# Minibinder variants against a bacterial Trm112 family protein

Target, a Trm112 family protein from Bacteria: MALDKDLLAILCCPETKQPVSLAEEGLILRVNEAIGRGGLQNRGKHGVTQRVEGGLVRADEKIFYPIRENIPVMLIEEGIPLEQIG

Starting minibinder: SIERAFKELERKLLSGEKEVRIEVTLSKEKGVKAILEGEKKSKNEFSLDFNFYLRGKPQAAFDPNVSKSELKRTLELGRMLAERIKKRYQ

Modelled complex:
Amino acid sequence: MALDKDLLAILCCPETKQPVSLAEEGLILRVNEAIGRGGLQNRGKHGVTQRVEGGLVRADEKIFYPIRENIPVMLIEEGIPLEQIG
Amino acid sequence: SIERAFKELERKLLSGEKEVRIEVTLSKEKGVKAILEGEKKSKNEFSLDFNFYLRGKPQAAFDPNVSKSELKRTLELGRMLAERIKKRYQ
């Protein structure tokens, strides 16, 4: 269930056009732990309740875009502000 | 078709058109489309700007600056992204 690395290298945030990179295993674990604790919200003000398989991190490290079904579909409203994760 | 749109973008940029814009419908039913833009910056440098939308909301973007030697490969990667988005929303 791996994304094409060549495709990942050319993607950018649809909001800011910043590059994105594949989230490291440790960050994925912290995001999933936050999901389990509850209270994590995306930019659309919806609670994030489903664990993520991976994610894309915006270059400024402020937004995490979930990857589900091996498709890097990045809706601005689905972005998870990482400030919520200490 | 997605393939035809990306081939046309390549053809126009390589033929010398300075600015090219092509709209591609990926799913009329689901409101998914792409706006493919390219600009010839110089003899050997191009700027690409591909934006994908779901019912008017931004879905994904990629806008590399590429050399002439990288153009075909970069367009192929953009085509692959468009095909994956189309498949997801079928």

All structures here were modeled, so every effect on binding is a prediction and not a measurement.

Step 1. With A60S/L81D installed, the design was predicted to bind less well than the starting sequence, which remained the baseline. The swaps put a hydroxyl on the binder's strand 4 and replaced a leucine in its helix 2 with a short, charged side chain. Neither design could be placed reliably on the target, so contacts offered no explanation.

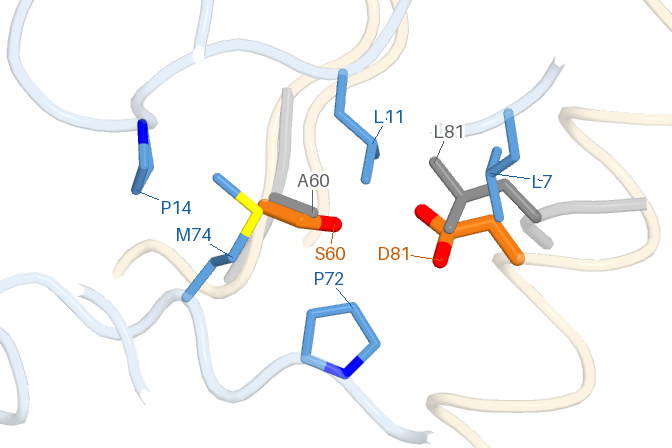
A60S/L81D with target L7, L11, P14, P72 and M74; in the close-ups, old side chains are gray, new ones orange and target residues blue. Only one of the repeated predictions is pictured each time, with dashes for its possible hydrogen bonds; only those that persist from model to model count as bonds in the text.

Step 2. The swap L77E was made in helix 2, and predicted binding declined. The binder's position on the target was again uncertain. Trading leucine for glutamate may have removed useful nonpolar surface, but no dependable complex was available to confirm this.

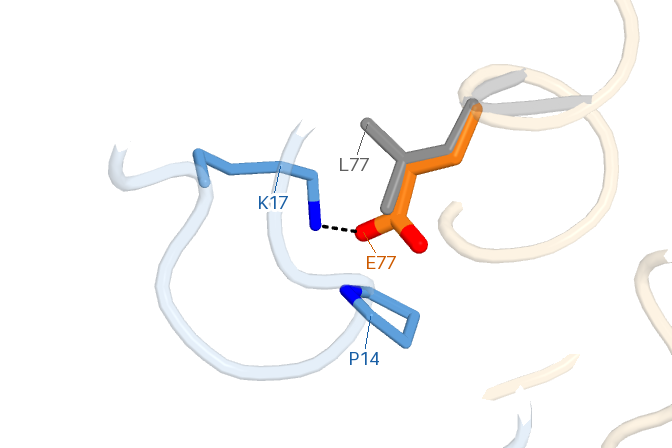
L77E with target P14 and K17, the old binder superimposed on the new pose.

Step 3. The computed effect of R84M/R88K on binding was strongly favorable, and this variant became the baseline. Where the arginine version had no settled placement, helix 2 now lay against a target loop, with binder M84 on target I71 and P72, and binder K88 on target I71 and V73. Methionine plausibly suited this nonpolar patch better than a charged arginine, and lysine can pack through the hydrocarbon part of its side chain. Because the swaps came together, neither could be credited alone.

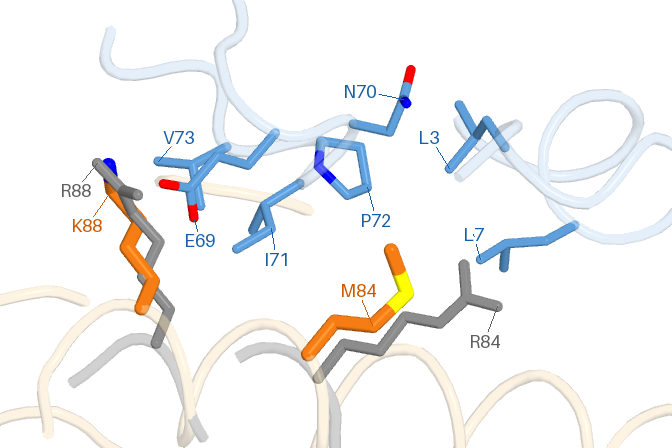
R84M/R88K with target L3, L7 and the stretch from E69 to V73.

Step 4. With P58W in strand 4, the design was modeled as a far poorer binder. The proline had rested on target P14, whereas the tryptophan only grazed target P14 and M74. The backbone hydrogen bonds from binder Q59 to target M74 and from binder A61 to target C12 were lost, as was the packing of A61 on target P14. Binder F62 gained a backbone hydrogen bond to target I10, and binder D63 and M84 met target I10 and L7 respectively, but this did not compensate. The bulky ring appeared to have shifted the strand.

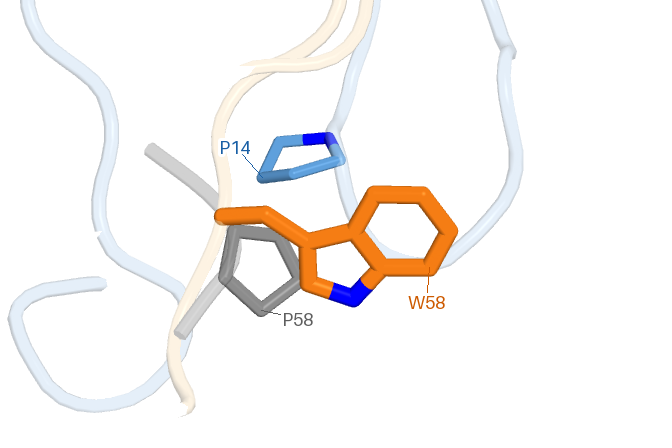
P58W with target P14.

Step 5. Strand 4 received the swap A61V, and the result was a steep drop in predicted binding. Valine kept the alanine's backbone hydrogen bond to target C12 and its contact with target P14, and added packing on target C12 and K17. Binder D63 also gained a salt bridge to target K17. However, binder N51 lost its hydrogen bond to that lysine, and binder L54 and P58 came off target L75 and P14 respectively. Even a little extra bulk here seemed to unseat the surrounding interface.

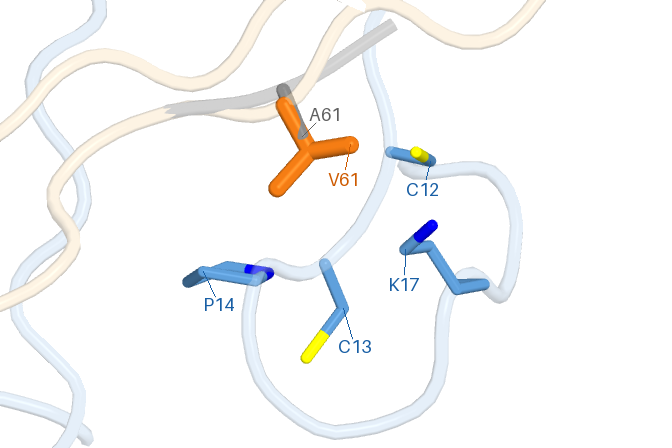
A61V with target C12, C13, P14 and K17.

Step 6. For L81P/Y89F, the predicted effect on binding was strongly unfavorable. In the baseline, binder L81 sat against target L7, L11 and P72, while binder Y89 only brushed target V73. The variant could not be positioned with confidence. Proline lacks the backbone NH that a helix relies on, so damage to helix 2 and its hydrophobic contacts was the likelier cause, although the swaps were not tested separately.

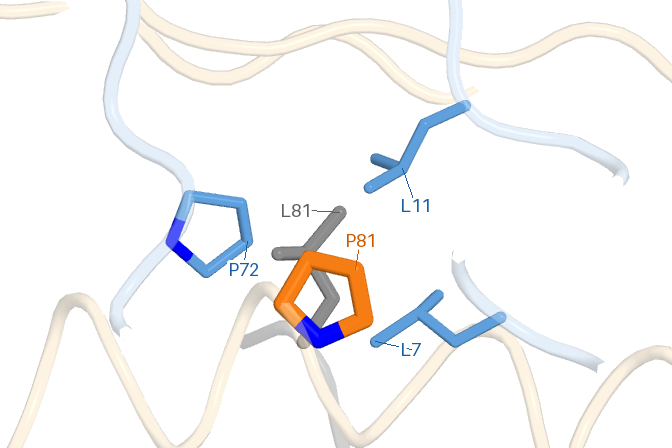
L81P with target L7, L11 and P72, the variant superimposed on the baseline pose.

Step 7. With A61E installed, the design was expected to be a much weaker binder. The alanine had bonded through its backbone to target C12 and lain against target P14, but the glutamate variant had no trustworthy placement. A longer, charged side chain was probably hard to accommodate where the two backbones came so close.

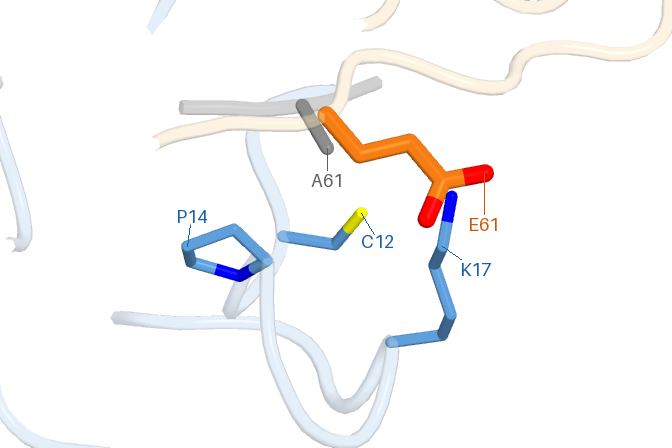
A61E with target C12, P14 and K17, the variant superimposed on the baseline pose.

Step 8. The swap A61L was made, and computed binding fell sharply. Leucine made only glancing contact with target C12 and K17, without the alanine's backbone hydrogen bond or its packing on target P14. The hydrogen bonds from binder N51 to target K17 and from binder Q59 to target M74 also disappeared, and binder P58 left target P14. Together with valine and glutamate, this pointed to size as the shared problem.

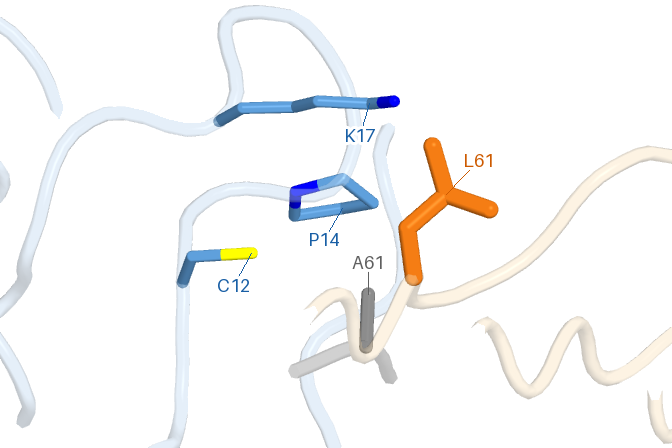
A61L with target C12, P14 and K17.

Step 9. The modeled effect of Q59Y/D63I on binding was markedly unfavorable. Like the glutamine before it, binder Y59 lay on target V73 and L75, but its backbone hydrogen bond moved from target M74 to L75. In the following binder loop, I63 packed against target C12 and K17, which the aspartate had hardly reached. Binder P58 lost its contact with target P14. The altered strand pairing may have outweighed the added packing, though neither swap was isolated.

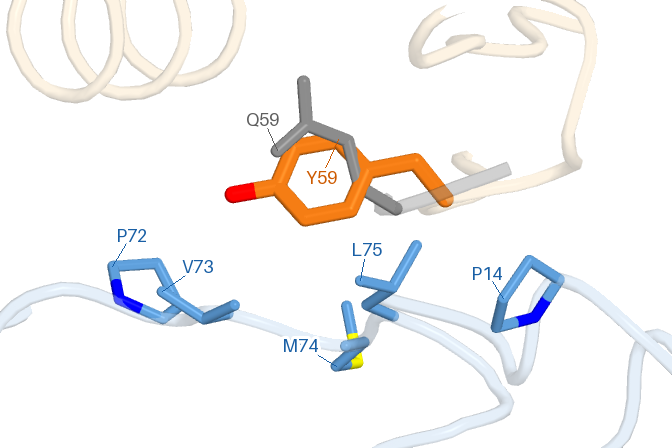
Q59Y with target P14, P72, V73, M74 and L75.

Step 10. With P58Y in place, the design was predicted to be an inferior binder. Tyrosine settled on target V73 and L75 instead of the proline's partner, target P14. Binder L54 and Q59 both lost their packing on target L75, and Q59 lost its backbone hydrogen bond to target M74. As with tryptophan, a large ring here seemed to disturb the pairing of strand 4.

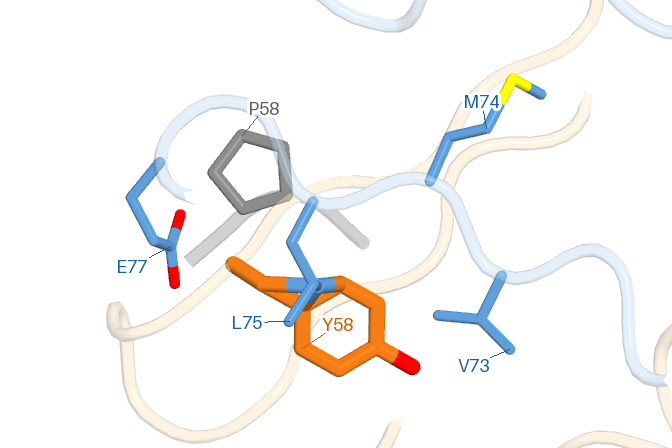
P58Y with target V73, M74, L75 and E77, the old binder superimposed on the new pose.

Step 11. Helix 2 received R73P/L81H, and the outcome was a large decline in predicted binding. Binder R73 had formed salt bridges with target D4 and D6, and binder L81 had nestled against target L7, L11 and P72. No reliable arrangement emerged for the variant. Proline removed a complementary charge and may have distorted the helix, while histidine brought polarity to a hydrophobic site. Either could have caused the decline.

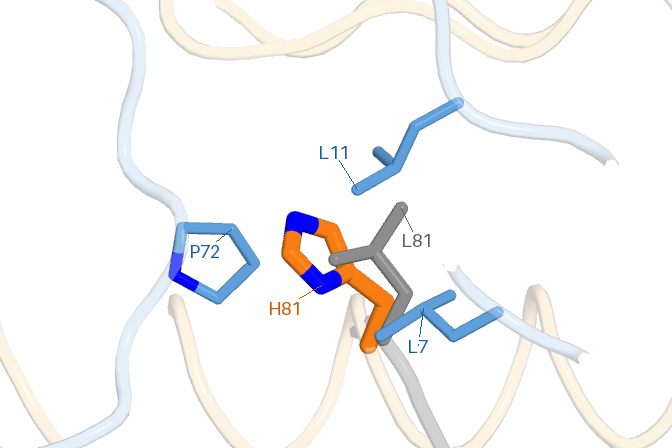
L81H with target L7, L11 and P72.

Step 12. For A61V/K88F, the computed effect on binding was strongly unfavorable. Binder F88 met target I71 and V73 as the lysine had. Binder V61 kept the backbone bond to target C12 and packed against target C12 and P14. As in step 5, binder N51 lost its hydrogen bond to target K17 and binder P58 left target P14; this time the backbone bond from binder Q59 to target M74 also went. Valine had been damaging on its own and was the likely culprit.

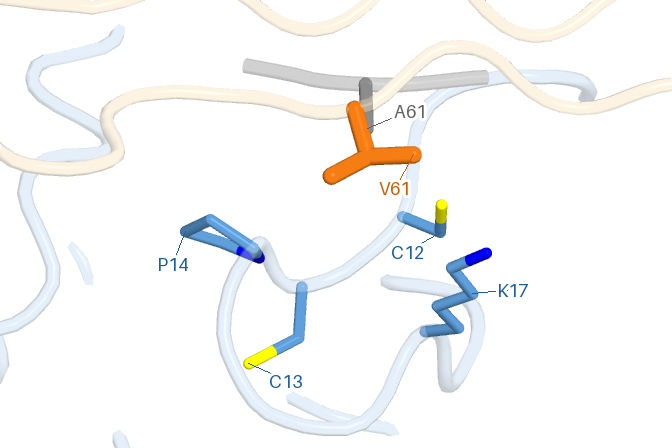
A61V with target C12, C13, P14 and K17.

Step 13. With Q59V installed, the design was predicted to be a superior binder, and it became the baseline. Valine preserved the glutamine's packing on target V73 and L75 and its backbone hydrogen bond to target M74, while binder A61 gained contact with target K17. A compact, beta-branched residue favors strand geometry and matches these nonpolar neighbors. That may explain the gain, which came without the shifted pairing seen in the Q59Y/D63I variant.

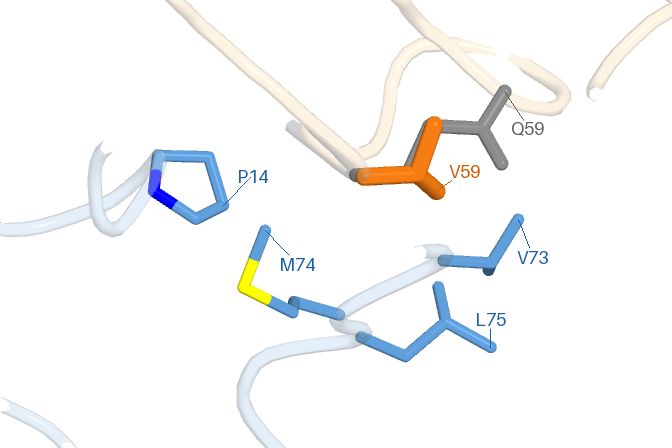
Q59V with target P14, V73, M74 and L75.

Step 14. The swap F62I was made in strand 4, and predicted binding improved, so it was carried into the baseline. Phenylalanine had contacted target L7 and I10, whereas isoleucine contacted only I10. The contacts alone did not explain the improvement. A smaller aliphatic side chain may have fitted more comfortably against the target helix than the ring did.

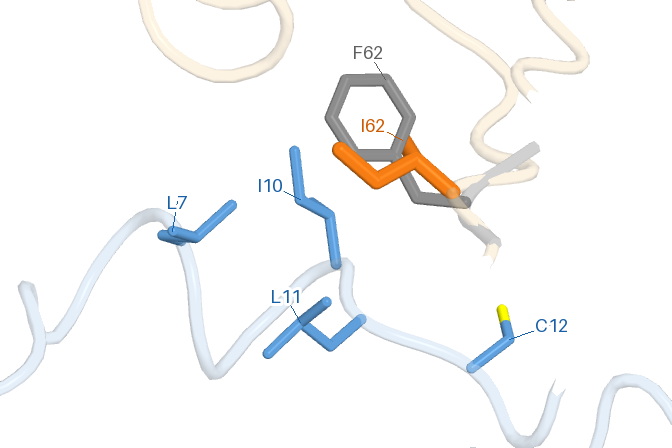
F62I with target L7, I10, L11 and C12.

Step 15. The predicted effect of K57E/M80E on binding was roughly neutral, and the baseline was kept. Binder K57 had lain on target L75 and formed a salt bridge with target E77, but glutamate there held no lasting contact. In helix 2, binder M80 had touched target D4, and its replacement put like charges close together. Binder L54 also left target L75. These changes looked harmful and did not account for the result, though exposure to solvent might have softened their cost.

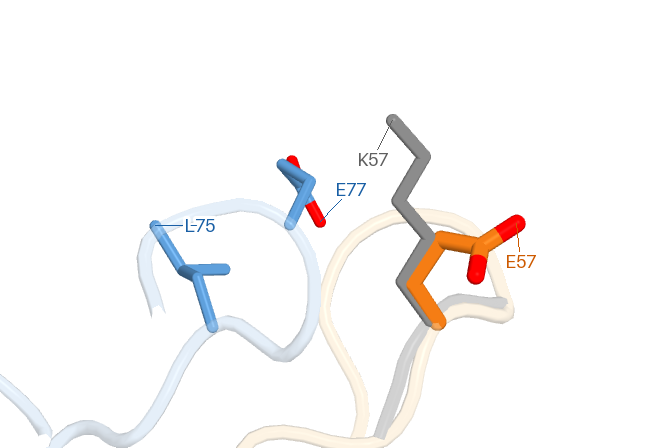
K57E with target L75 and E77.

Step 16. With A60F in strand 4, the design was modeled as a far weaker binder. Alanine had only skimmed target P14, P72 and M74, while phenylalanine pressed against target L11, I71, P72 and M74. Elsewhere, binder L54 and P58 lost their packing on target L75 and I76 respectively, and binder R73 lost its salt bridge to target D4. The ring may have acted as a wedge, gaining local contact at the expense of the wider fit.

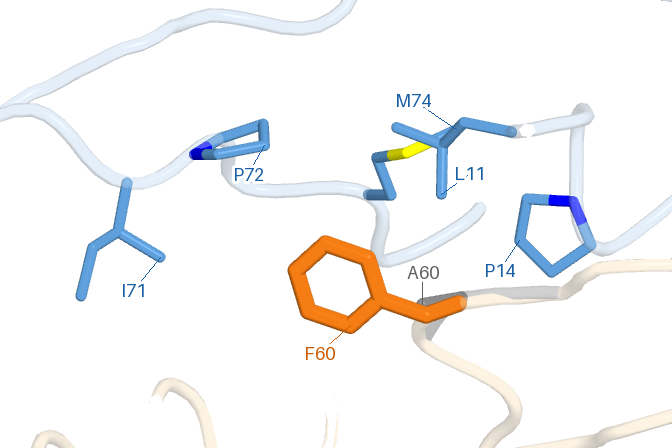
A60F with target L11, P14, I71, P72 and M74.

Step 17. The swap I62L was made, with essentially no change in computed binding, so isoleucine stayed in the baseline. Leucine kept the contact with target I10 and also reached target L7 and L11, while binder L54 came off target L75. The site seemed to accept either aliphatic shape about equally.

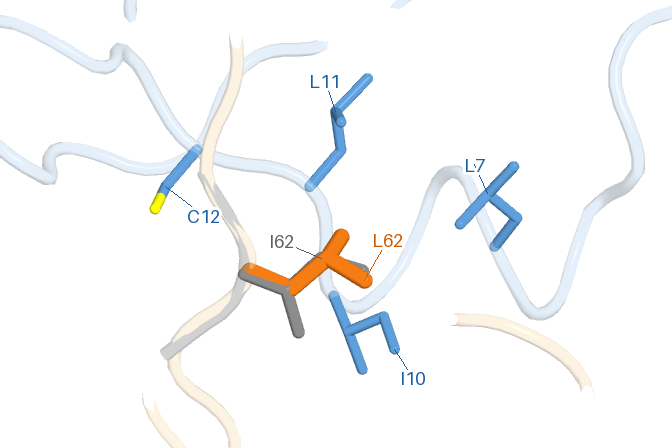
I62L with target L7, I10, L11 and C12.

The best design overall was the baseline set in step 14, carrying Q59V/F62I/R84M/R88K. It was predicted to bind far better than the starting sequence, and its interface was modeled with confidence.

Best design: SIERAFKELERKLLSGEKEVRIEVTLSKEKGVKAILEGEKKSKNEFSLDFNFYLRGKPVAAIDPNVSKSELKRTLELGRMLAEMIKKKYQ

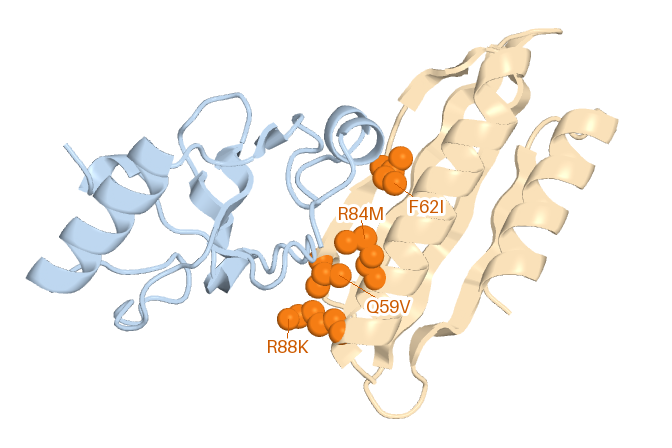
The whole final complex, with the target in pale blue, the binder in pale orange and side chains that differ from the start as orange spheres.

The predictions favored a binder whose strand 4 lay close against the target, with backbone hydrogen bonds from binder V59 to target M74 and from binder A61 to target C12. Along that strand they preferred proline at 58 against target P14 and I76, a compact hydrophobic residue at 59, alanines at 60 and 61, and isoleucine or leucine at 62 against target I10. Beside it, binder D49 and N51 in strand 3 gave target K17 polar partners, although neither was varied.

On helix 2, the favored design offered a hydrophobic face, with binder L77, L81 and M84 covering target L7, I10, L11, I71 and P72. It was flanked by binder K88 on target I71 and V73, and by binder R73 paired with target D4 and D6. Binder positions 57 and 80 appeared more tolerant. The predictions argued against variants that put proline in this helix or charged or polar residues at 77 and 81, against aromatic rings at binder positions 58 and 60, and against every enlargement tried at 61. Extra local packing did not help predicted binding when it displaced the strand.